# Side-chain replacements in a nanobody against Rrp42

Rrp42 is a component of the exosome, a complex that processes and degrades RNA. The site considered here is a face of β-strands, bearing both hydrophobic and charged side chains, together with its bordering loops.

Target sequence: MEIEAYLRGDYTRGIVAQGKRADGRKFDEFRKIEIETGYVGSKAEGSAFVNLGGTKVLAGVKMDIGTPFPDRPDEGVMTVNSELRPMASPNFELGPPNEDSVELARVVDRGIRESGTIDTKKLSIQTDDGASKVWVVFVDMHVIDNCGNLIDAAGIAALSSLLDARMPRFEGGAIVRGEWEGKLPVTCAPVPCTFAKIGSQLVLDPTIDEEYAMNARLTVTTTDTINAMQKGGSGTLTEDDIKTAVDMAFKKSEDIRRLIKG

The binder is a nanobody of 118 residues, whose recognition loops are CDR1, CDR2 and CDR3.

Starting sequence: QWQLVESGGGLVQAGGSLRLSCTASGFTSPIDIMGWYRQTAGNEREWVAFILYSGGAAYADSVKGRFTISRDNAKNTVYLQMNSLKPEDTAVYYCAAIALAEDGSWHWGQGTPVTVSS

Computed backbone of the complex, before any changes:
Amino acid sequence: MEIEAYLRGDYTRGIVAQGKRADGRKFDEFRKIEIETGYVGSKAEGSAFVNLGGTKVLAGVKMDIGTPFPDRPDEGVMTVNSELRPMASPNFELGPPNEDSVELARVVDRGIRESGTIDTKKLSIQTDDGASKVWVVFVDMHVIDNCGNLIDAAGIAALSSLLDARMPRFEGGAIVRGEWEGKLPVTCAPVPCTFAKIGSQLVLDPTIDEEYAMNARLTVTTTDTINAMQKGGSGTLTEDDIKTAVDMAFKKSEDIRRLIKG
Amino acid sequence: QWQLVESGGGLVQAGGSLRLSCTASGFTSPIDIMGWYRQTAGNEREWVAFILYSGGAAYADSVKGRFTISRDNAKNTVYLQMNSLKPEDTAVYYCAAIALAEDGSWHWGQGTPVTVSS
């Protein structure tokens, strides 16, 4: 891996230094995005499958009843988890999330949470005995194939699955599984745009080879405003890099938002 | 107990065909994705094909036009028809399945070896 990854990274850095990408894309261009929602049958609250230039992520939404955080007794709770299946050995067993899986989930969670995507005050549950109960929204992301830019593929899948999500029927103090009472209250569509810094250049939606070549990553999540920015990697980003990434994110995320909604 | 049992692997000459099957048991909810991965010695597991419960299918570029995936939802069984086999298709083929409404975890078969001789 180290020698092969180094050679592929070195080749990619050379191409980008000439102002080009190996696949012929412009520096501000996403690969093809395909989204399918609702394909997972009648029992999951929401689901989405995303193909971003070969990177494939399945996201699912499940809901359950829980206890609110003490400082927010009238608000529901959201959790985001991920699994990096394509990198596992054939004998991979379920265990604690590894560091890369935790980081993917954190980046996606931050974008959704900081945007106020779910109206969590509509997730409170009135009970006859006055007990504080709320809906808990579980977003689980499963990487099926990794051709680079897991963050944007997973973020689009998570958002699409939330937009697909239905509220389970709640009756008599219990969830009636397989029956539904409306849509999850989603208020906006935060779209992540991830950039790789390769030498002095920024490229949107890096391939796996571009990820080998990058020294820094920046993820900018937008609605009509900037909702999150998250840096990765050991390299540095200039103020001009950040300005360029933000400008590109606003321009390109709108096309993705139309695809998710439409 | 969830189990996936593959069958149909074996030795075949280049240009030949094999049909793999995998039956999933222990699932009480629809299986969202059934699919096939393959692995050669010393390499990472490679995605081959998958099929959604709805019937939507996708294929790795290396097998497009030669392999066809299908499923029988009533039997929780997925099939991989492999035509025009090449020596490069030699691998252990693994069945995989996930049902988001159950435990939300991937379940894997033990693998079935396929050898394509030149």

Numbering runs sequentially along each chain and follows no antibody scheme. All structures and binding outcomes here are computed, and none has been measured. Every replacement is made in the binder, and each candidate is compared with the working design, the best so far.

## Candidate 1: Gln101 and Met106

Given glutamine in place of Ala101 and methionine in place of Trp106, binding is expected to be greatly diminished. In the starting CDR3, Ala101 rests against target Lys43, and Trp106 against target Arg85 and Ile144. The candidate cannot be placed reliably on the target. Losing the broad indole ring may be costly, but the two effects cannot be separated.

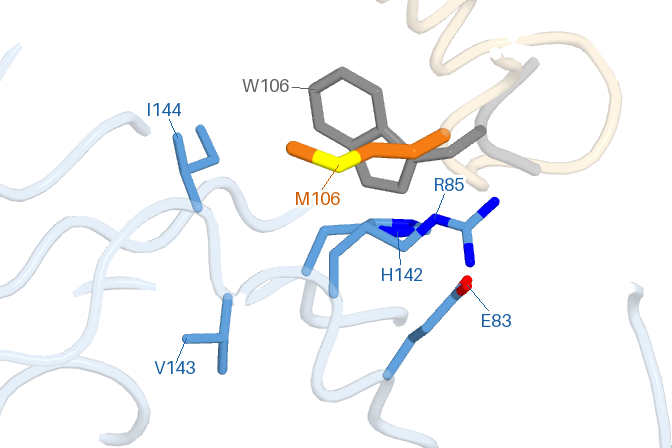
Methionine (orange) in place of Trp106 (gray), overlaid on the earlier pose, with target Arg85, His142 and Ile144 among the residues in blue. Only one of the repeated predictions is pictured each time, with dashes for its possible hydrogen bonds; only those that persist from model to model count as bonds in the text.

## Candidate 2: Arg53

For arginine in place of Tyr53, the predicted result is a large loss of binding. This CDR2 tyrosine only grazes target Tyr39, so its contacts do little to explain the loss, and the candidate's position is uncertain.

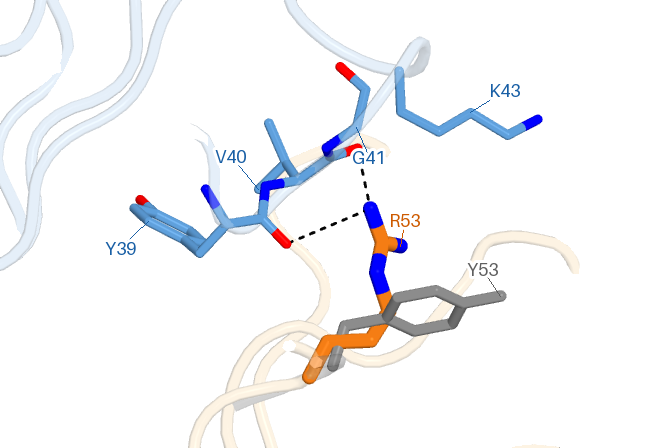
Arginine in place of Tyr53, near target Tyr39, Val40, Gly41 and Lys43.

## Candidate 3: Asp105

With aspartate in place of Ser105, predicted affinity falls. The CDR3 serine has no persistent partner, and no dependable complex emerges for aspartate. Negative charge may be unwelcome here, though no contact establishes this.

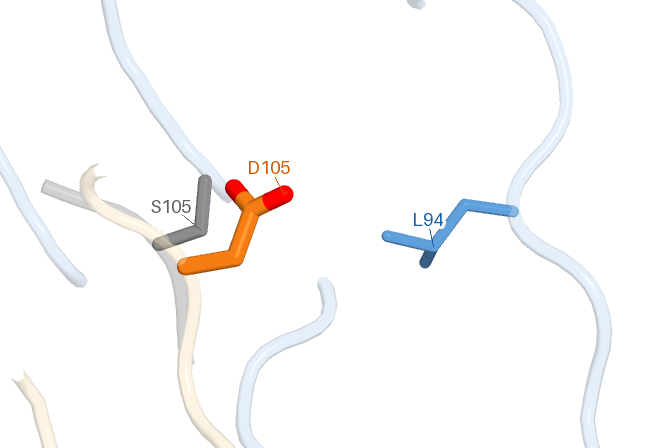
Aspartate in place of Ser105, with target Leu94.

## Candidate 4: Tyr100

Should the binder carry tyrosine in place of Leu100, its affinity is expected to fall sharply. Leu100, in CDR3, lies against target Leu58 and Gly60, where glycine's lack of a side chain allows a close approach to the strand. The candidate has no convincing fit, perhaps because a rigid ring needs more room.

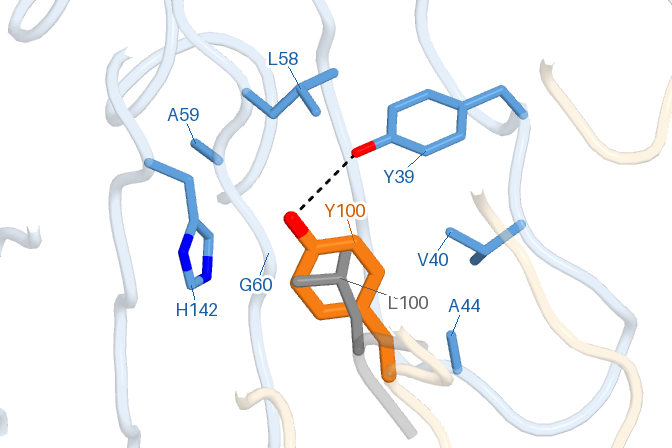
Tyrosine in place of Leu100, near target Leu58, Ala59 and Gly60.

## Candidate 5: Trp101

The computed outcome of tryptophan in place of Ala101 is a large loss of binding. Alanine sets just a methyl group against target Lys43. The indole is probably too bulky for that arrangement, although its placement is uncertain. The starting sequence remains the working design.

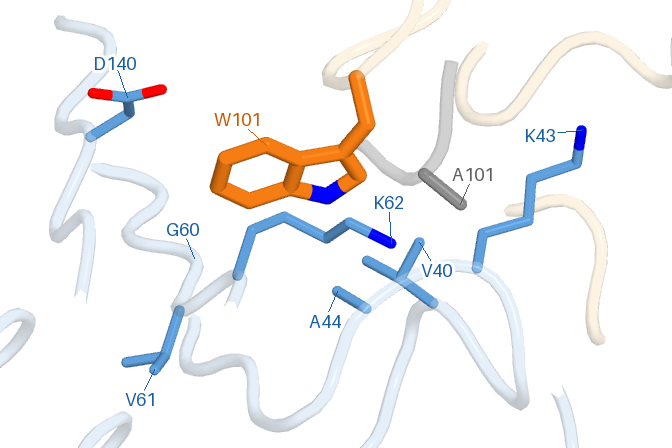
Tryptophan in place of Ala101, near target Lys43, Ala44 and Lys62.

## Candidate 6: Ser104

The variant with serine in place of Gly104 is modelled as an improved binder. Glycine hydrogen-bonds to target His142 through the backbone, and serine also bonds to that histidine. A small side chain may fill space or restrain CDR3, so the gain need not come from the hydroxyl. Ser104 is carried forward.

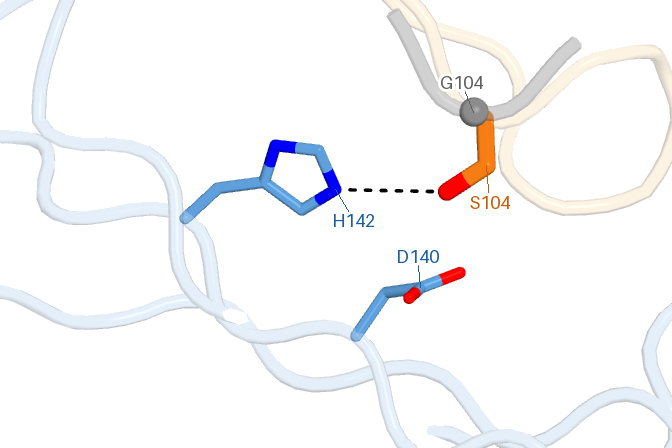
Serine in place of Gly104, beside target Asp140 and His142.

## Candidate 7: Leu33

Given leucine in place of Ile33, improved binding is expected. In CDR1, isoleucine touches target Phe49, Leu58 and Ile144, whereas leucine keeps only the latter two. Elsewhere, binder Ile98 gains contact with target Leu58, and binder Ser104 gains a backbone hydrogen bond to target His142 as binder Trp106 loses its bond there. Moving the side chain's branch may let CDR3 settle better. Leu33 is retained.

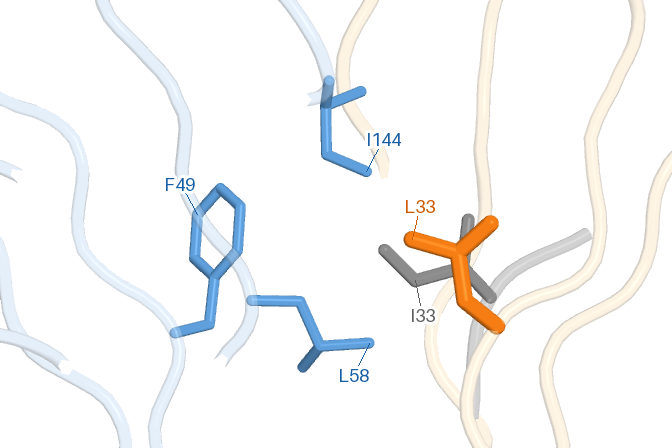
Leucine in place of Ile33, with target Phe49, Leu58 and Ile144.

## Candidate 8: Leu98 and Ile100

For leucine in place of Ile98 and isoleucine in place of Leu100, the predicted result is a loss of binding. Position 98 in CDR3 still meets target Leu58 and His142, while position 100 adds target Ala44 and Lys62 to its partners. However, binder Ser104 loses its backbone bond to target His142, and binder Trp106 regains a bond there. The altered branching may shift the loop unfavorably, and neither replacement is kept.

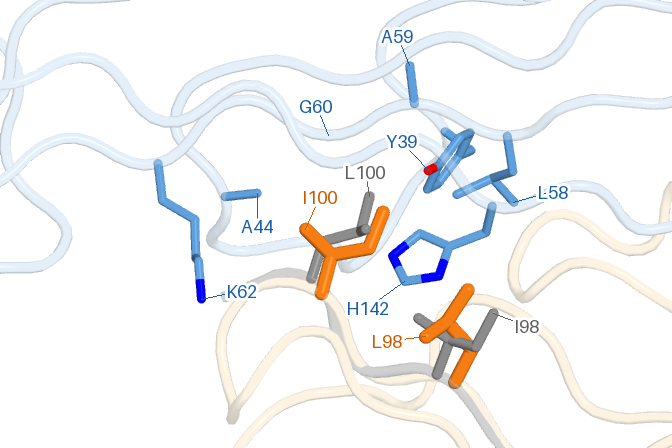
Leucine in place of Ile98 and isoleucine in place of Leu100, near target Leu58, Gly60 and His142.

## Candidate 9: Phe53 and Ala104

With phenylalanine in place of Tyr53 and alanine in place of Ser104, predicted affinity holds steady. Phe53 keeps contact with target Gly41 and adds Val40. Ala104 still touches target Asp140 but loses serine's hydrogen bonds to that residue and His142. Neither hydroxyl seems essential, although the replacements could offset each other. The working design is unchanged.

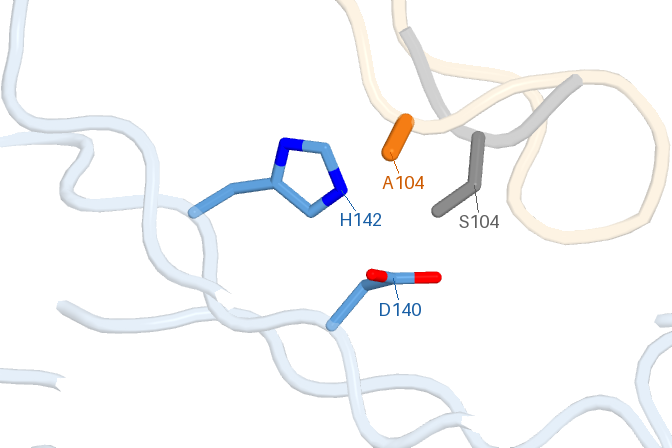
Alanine in place of Ser104, beside target Asp140 and His142.

## Candidate 10: Phe100 and Asp102

Should the binder carry phenylalanine in place of Leu100 and aspartate in place of Glu102, its affinity is expected to drop steeply. Beforehand, Leu100 meets target Leu58 and Gly60, and Glu102 has a backbone hydrogen bond with target Lys62. Afterward, no trustworthy arrangement appears. Crowding by a ring would agree with the tyrosine result, but the shorter acid may contribute.

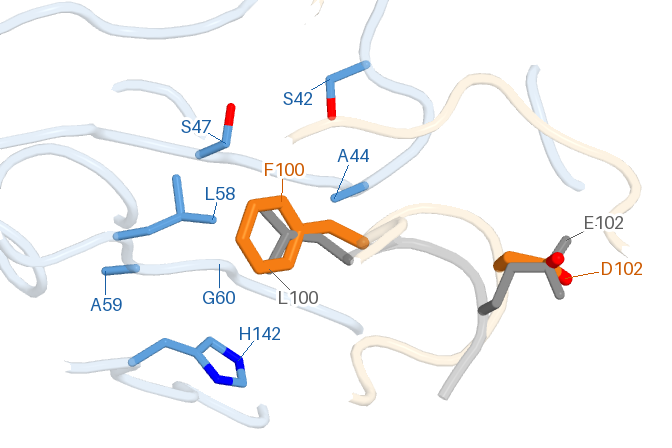
Phenylalanine in place of Leu100 and aspartate in place of Glu102, overlaid on the earlier pose near target Ala44, Leu58 and Gly60.

## Candidate 11: Tyr98

The computed outcome of tyrosine in place of Ile98 is a large loss of binding. Isoleucine fits against target Leu58 and His142, whereas the tyrosine variant has no well-defined placement. This space probably suits a compact aliphatic group better than a phenol.

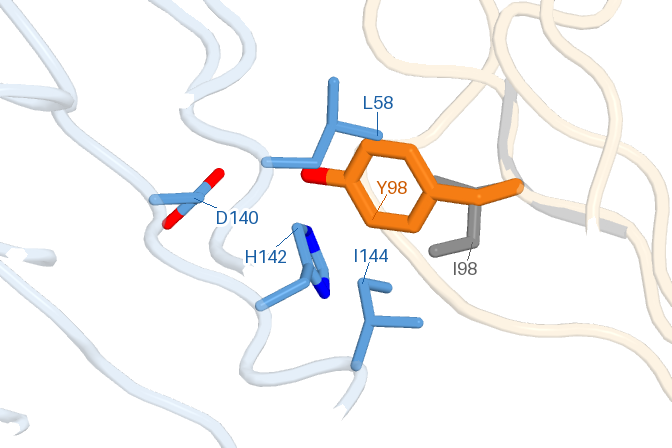
Tyrosine in place of Ile98, overlaid on the earlier pose near target Leu58 and His142.

## Candidate 12: Tyr52 and Trp101

The variant with tyrosine in place of Leu52 and tryptophan in place of Ala101 is modelled as a severely compromised binder. Leu52, in CDR2, touches target Phe49, and Ala101 touches target Lys43 and Ala44. The new contacts cannot be assigned reliably. Since tryptophan was unfavorable alone, little can be concluded about Tyr52.

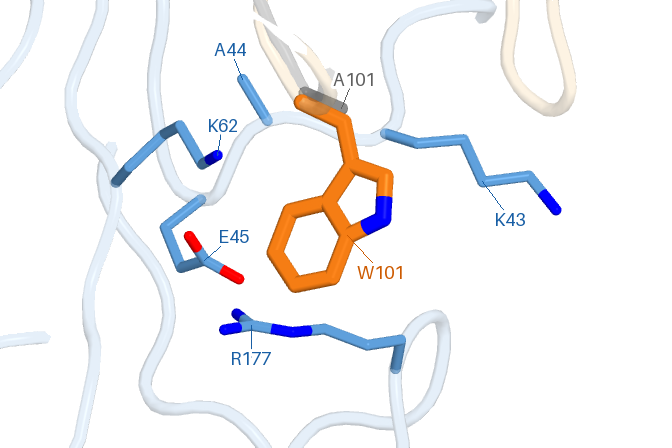
Tryptophan in place of Ala101, overlaid on the earlier pose near target Lys43, Ala44 and Arg177.

## Candidate 13: Trp101

Given only tryptophan in place of Ala101, now alongside Leu33 and Ser104, greatly diminished binding is again expected. The indole touches target Lys43 and Arg177, but contact with target Ala44 disappears, and binder Ser104 loses a hydrogen bond to target His142. Accommodating the ring may displace CDR3.

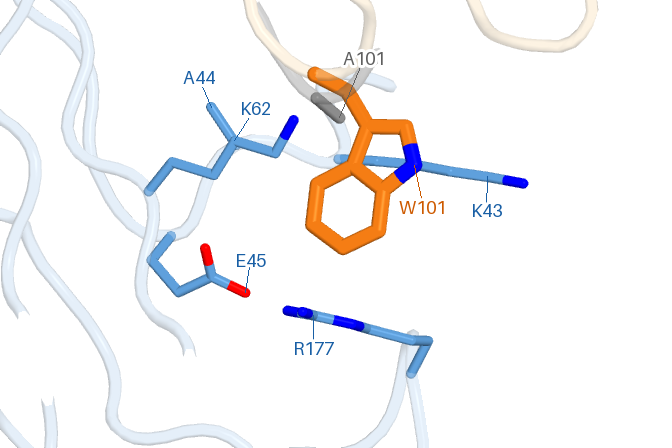
Tryptophan in place of Ala101, with target Lys43, Ala44 and Arg177.

## Candidate 14: Lys56 and Arg105

For lysine in place of Gly56 and arginine in place of Ser105, the predicted result is a gain in binding. Gly56 in CDR2 has no lasting contact, whereas lysine reaches target Phe49. Ser105 merely brushes target His142, whereas arginine forms a salt bridge with target Glu83. Binder Trp106 also gains a backbone hydrogen bond to that glutamate and leaves target Pro86.

Charge pairing would fit the earlier loss with Asp105, but neither replacement is tested alone. Both enter the working design.

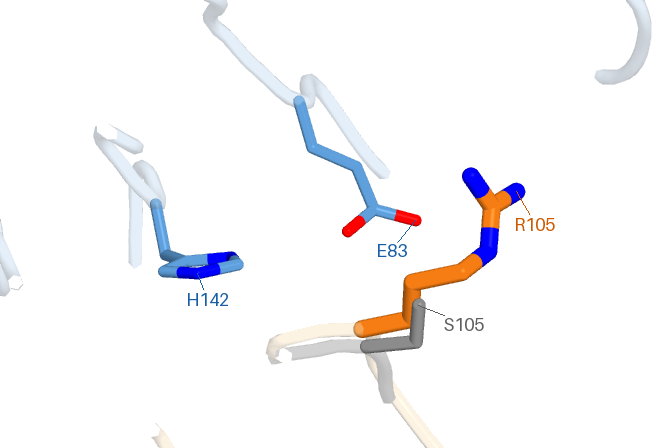
Arginine in place of Ser105, with target Glu83 and His142.

## Candidate 15: Ile32

With isoleucine in place of Asp32, predicted affinity falls sharply. This CDR1 aspartate lies against target Tyr39 and hydrogen-bonds to both it and target Ser42. A hydrocarbon side chain cannot accept those bonds, which may explain why no reliable complex is found.

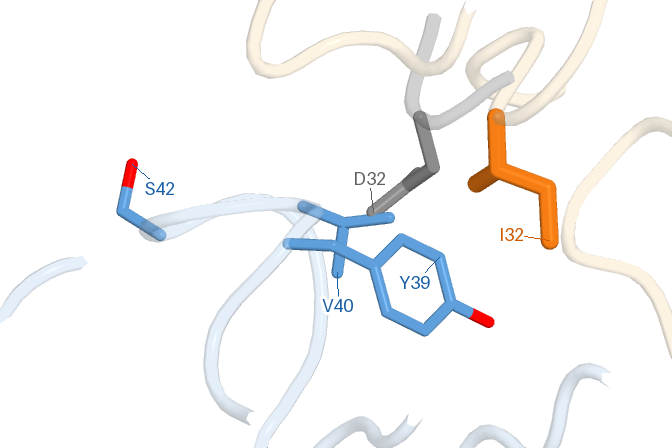
Isoleucine in place of Asp32, near target Tyr39, Val40 and Ser42.

## Candidate 16: Val98

Should the binder carry valine in place of Ile98, its affinity is expected to hold steady. Valine keeps contact with target His142 but no longer reaches target Leu58. Both residues branch at the β-carbon, so shape may matter more than reach. Ile98 stays.

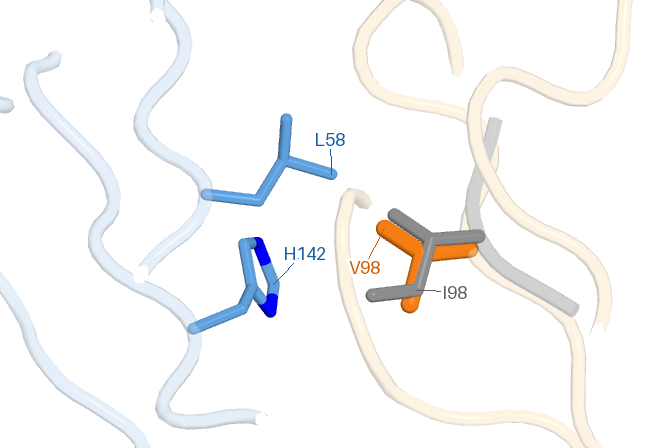
Valine in place of Ile98, with target Leu58 and His142.

## Candidate 17: Gly54 and Asp58

The computed outcome of glycine in place of Ser54 and aspartate in place of Ala58 is a gain in binding. In CDR2, position 54 trades faint contacts with target Glu36 and Tyr39 for one with target Val40. Asp58 rests against target Lys56, which alanine scarcely reaches, and binder Leu52 gains contact with target Tyr39. Glycine's flexibility or charge attraction could be responsible, although no salt bridge is seen for Asp58. Both replacements are kept.

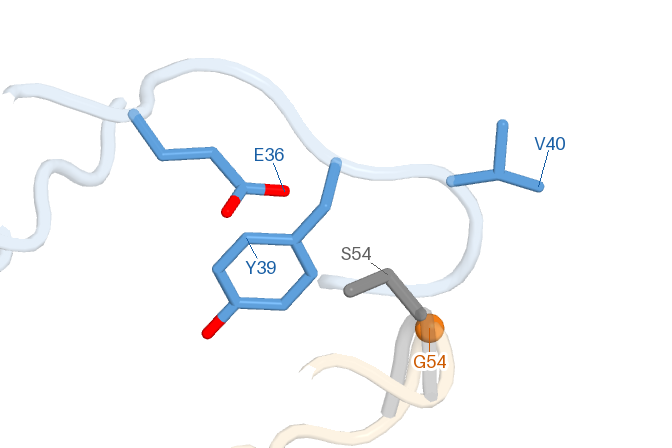
Glycine in place of Ser54, near target Glu36, Tyr39 and Val40.

## Leu33, Gly54, Lys56, Asp58, Ser104 and Arg105 together

Candidate 17 ranks highest, with predicted binding far better than that of the starting design.

Final sequence: QWQLVESGGGLVQAGGSLRLSCTASGFTSPIDLMGWYRQTAGNEREWVAFILYGGKADYADSVKGRFTISRDNAKNTVYLQMNSLKPEDTAVYYCAAIALAEDSRWHWGQGTPVTVSS

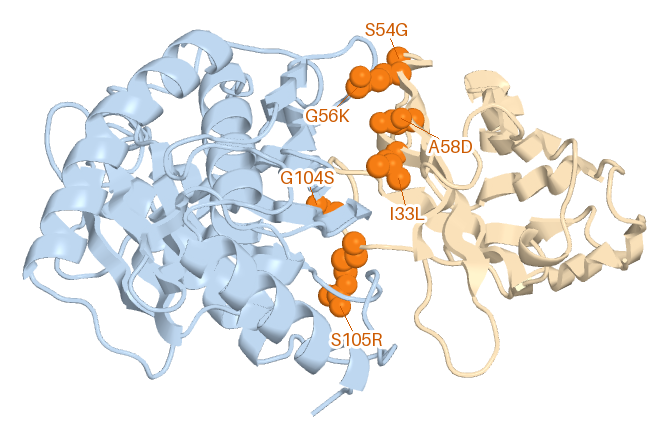
The final complex, with the target pale blue, the binder pale orange and side chains that differ from the start as orange spheres.

The predictions favor aliphatic side chains around target Leu58: leucine at binder positions 33 and 100, and isoleucine or valine at 98. They favor small residues nearby, with alanine at 101 and serine, or possibly alanine, at 104. Binder Trp106 covers target Glu83, His142 and Ile144, while binder Trp47 and Phe50, never varied, lie against target Lys56.

Around this center, the preferred design has complementary polar groups. Binder Asp32 bonds to target Tyr39 and Ser42, binder Arg105 pairs with target Glu83, binder Lys56 pairs with target Glu34, and binder Asp58 adjoins target Lys56. Support for the last three, as for binder Gly54, comes only from paired replacements.

In the binder, the predictions argue against aromatic rings at 98, 100 and 101, arginine at 53, an acid at 105 and a hydrophobic replacement for Asp32.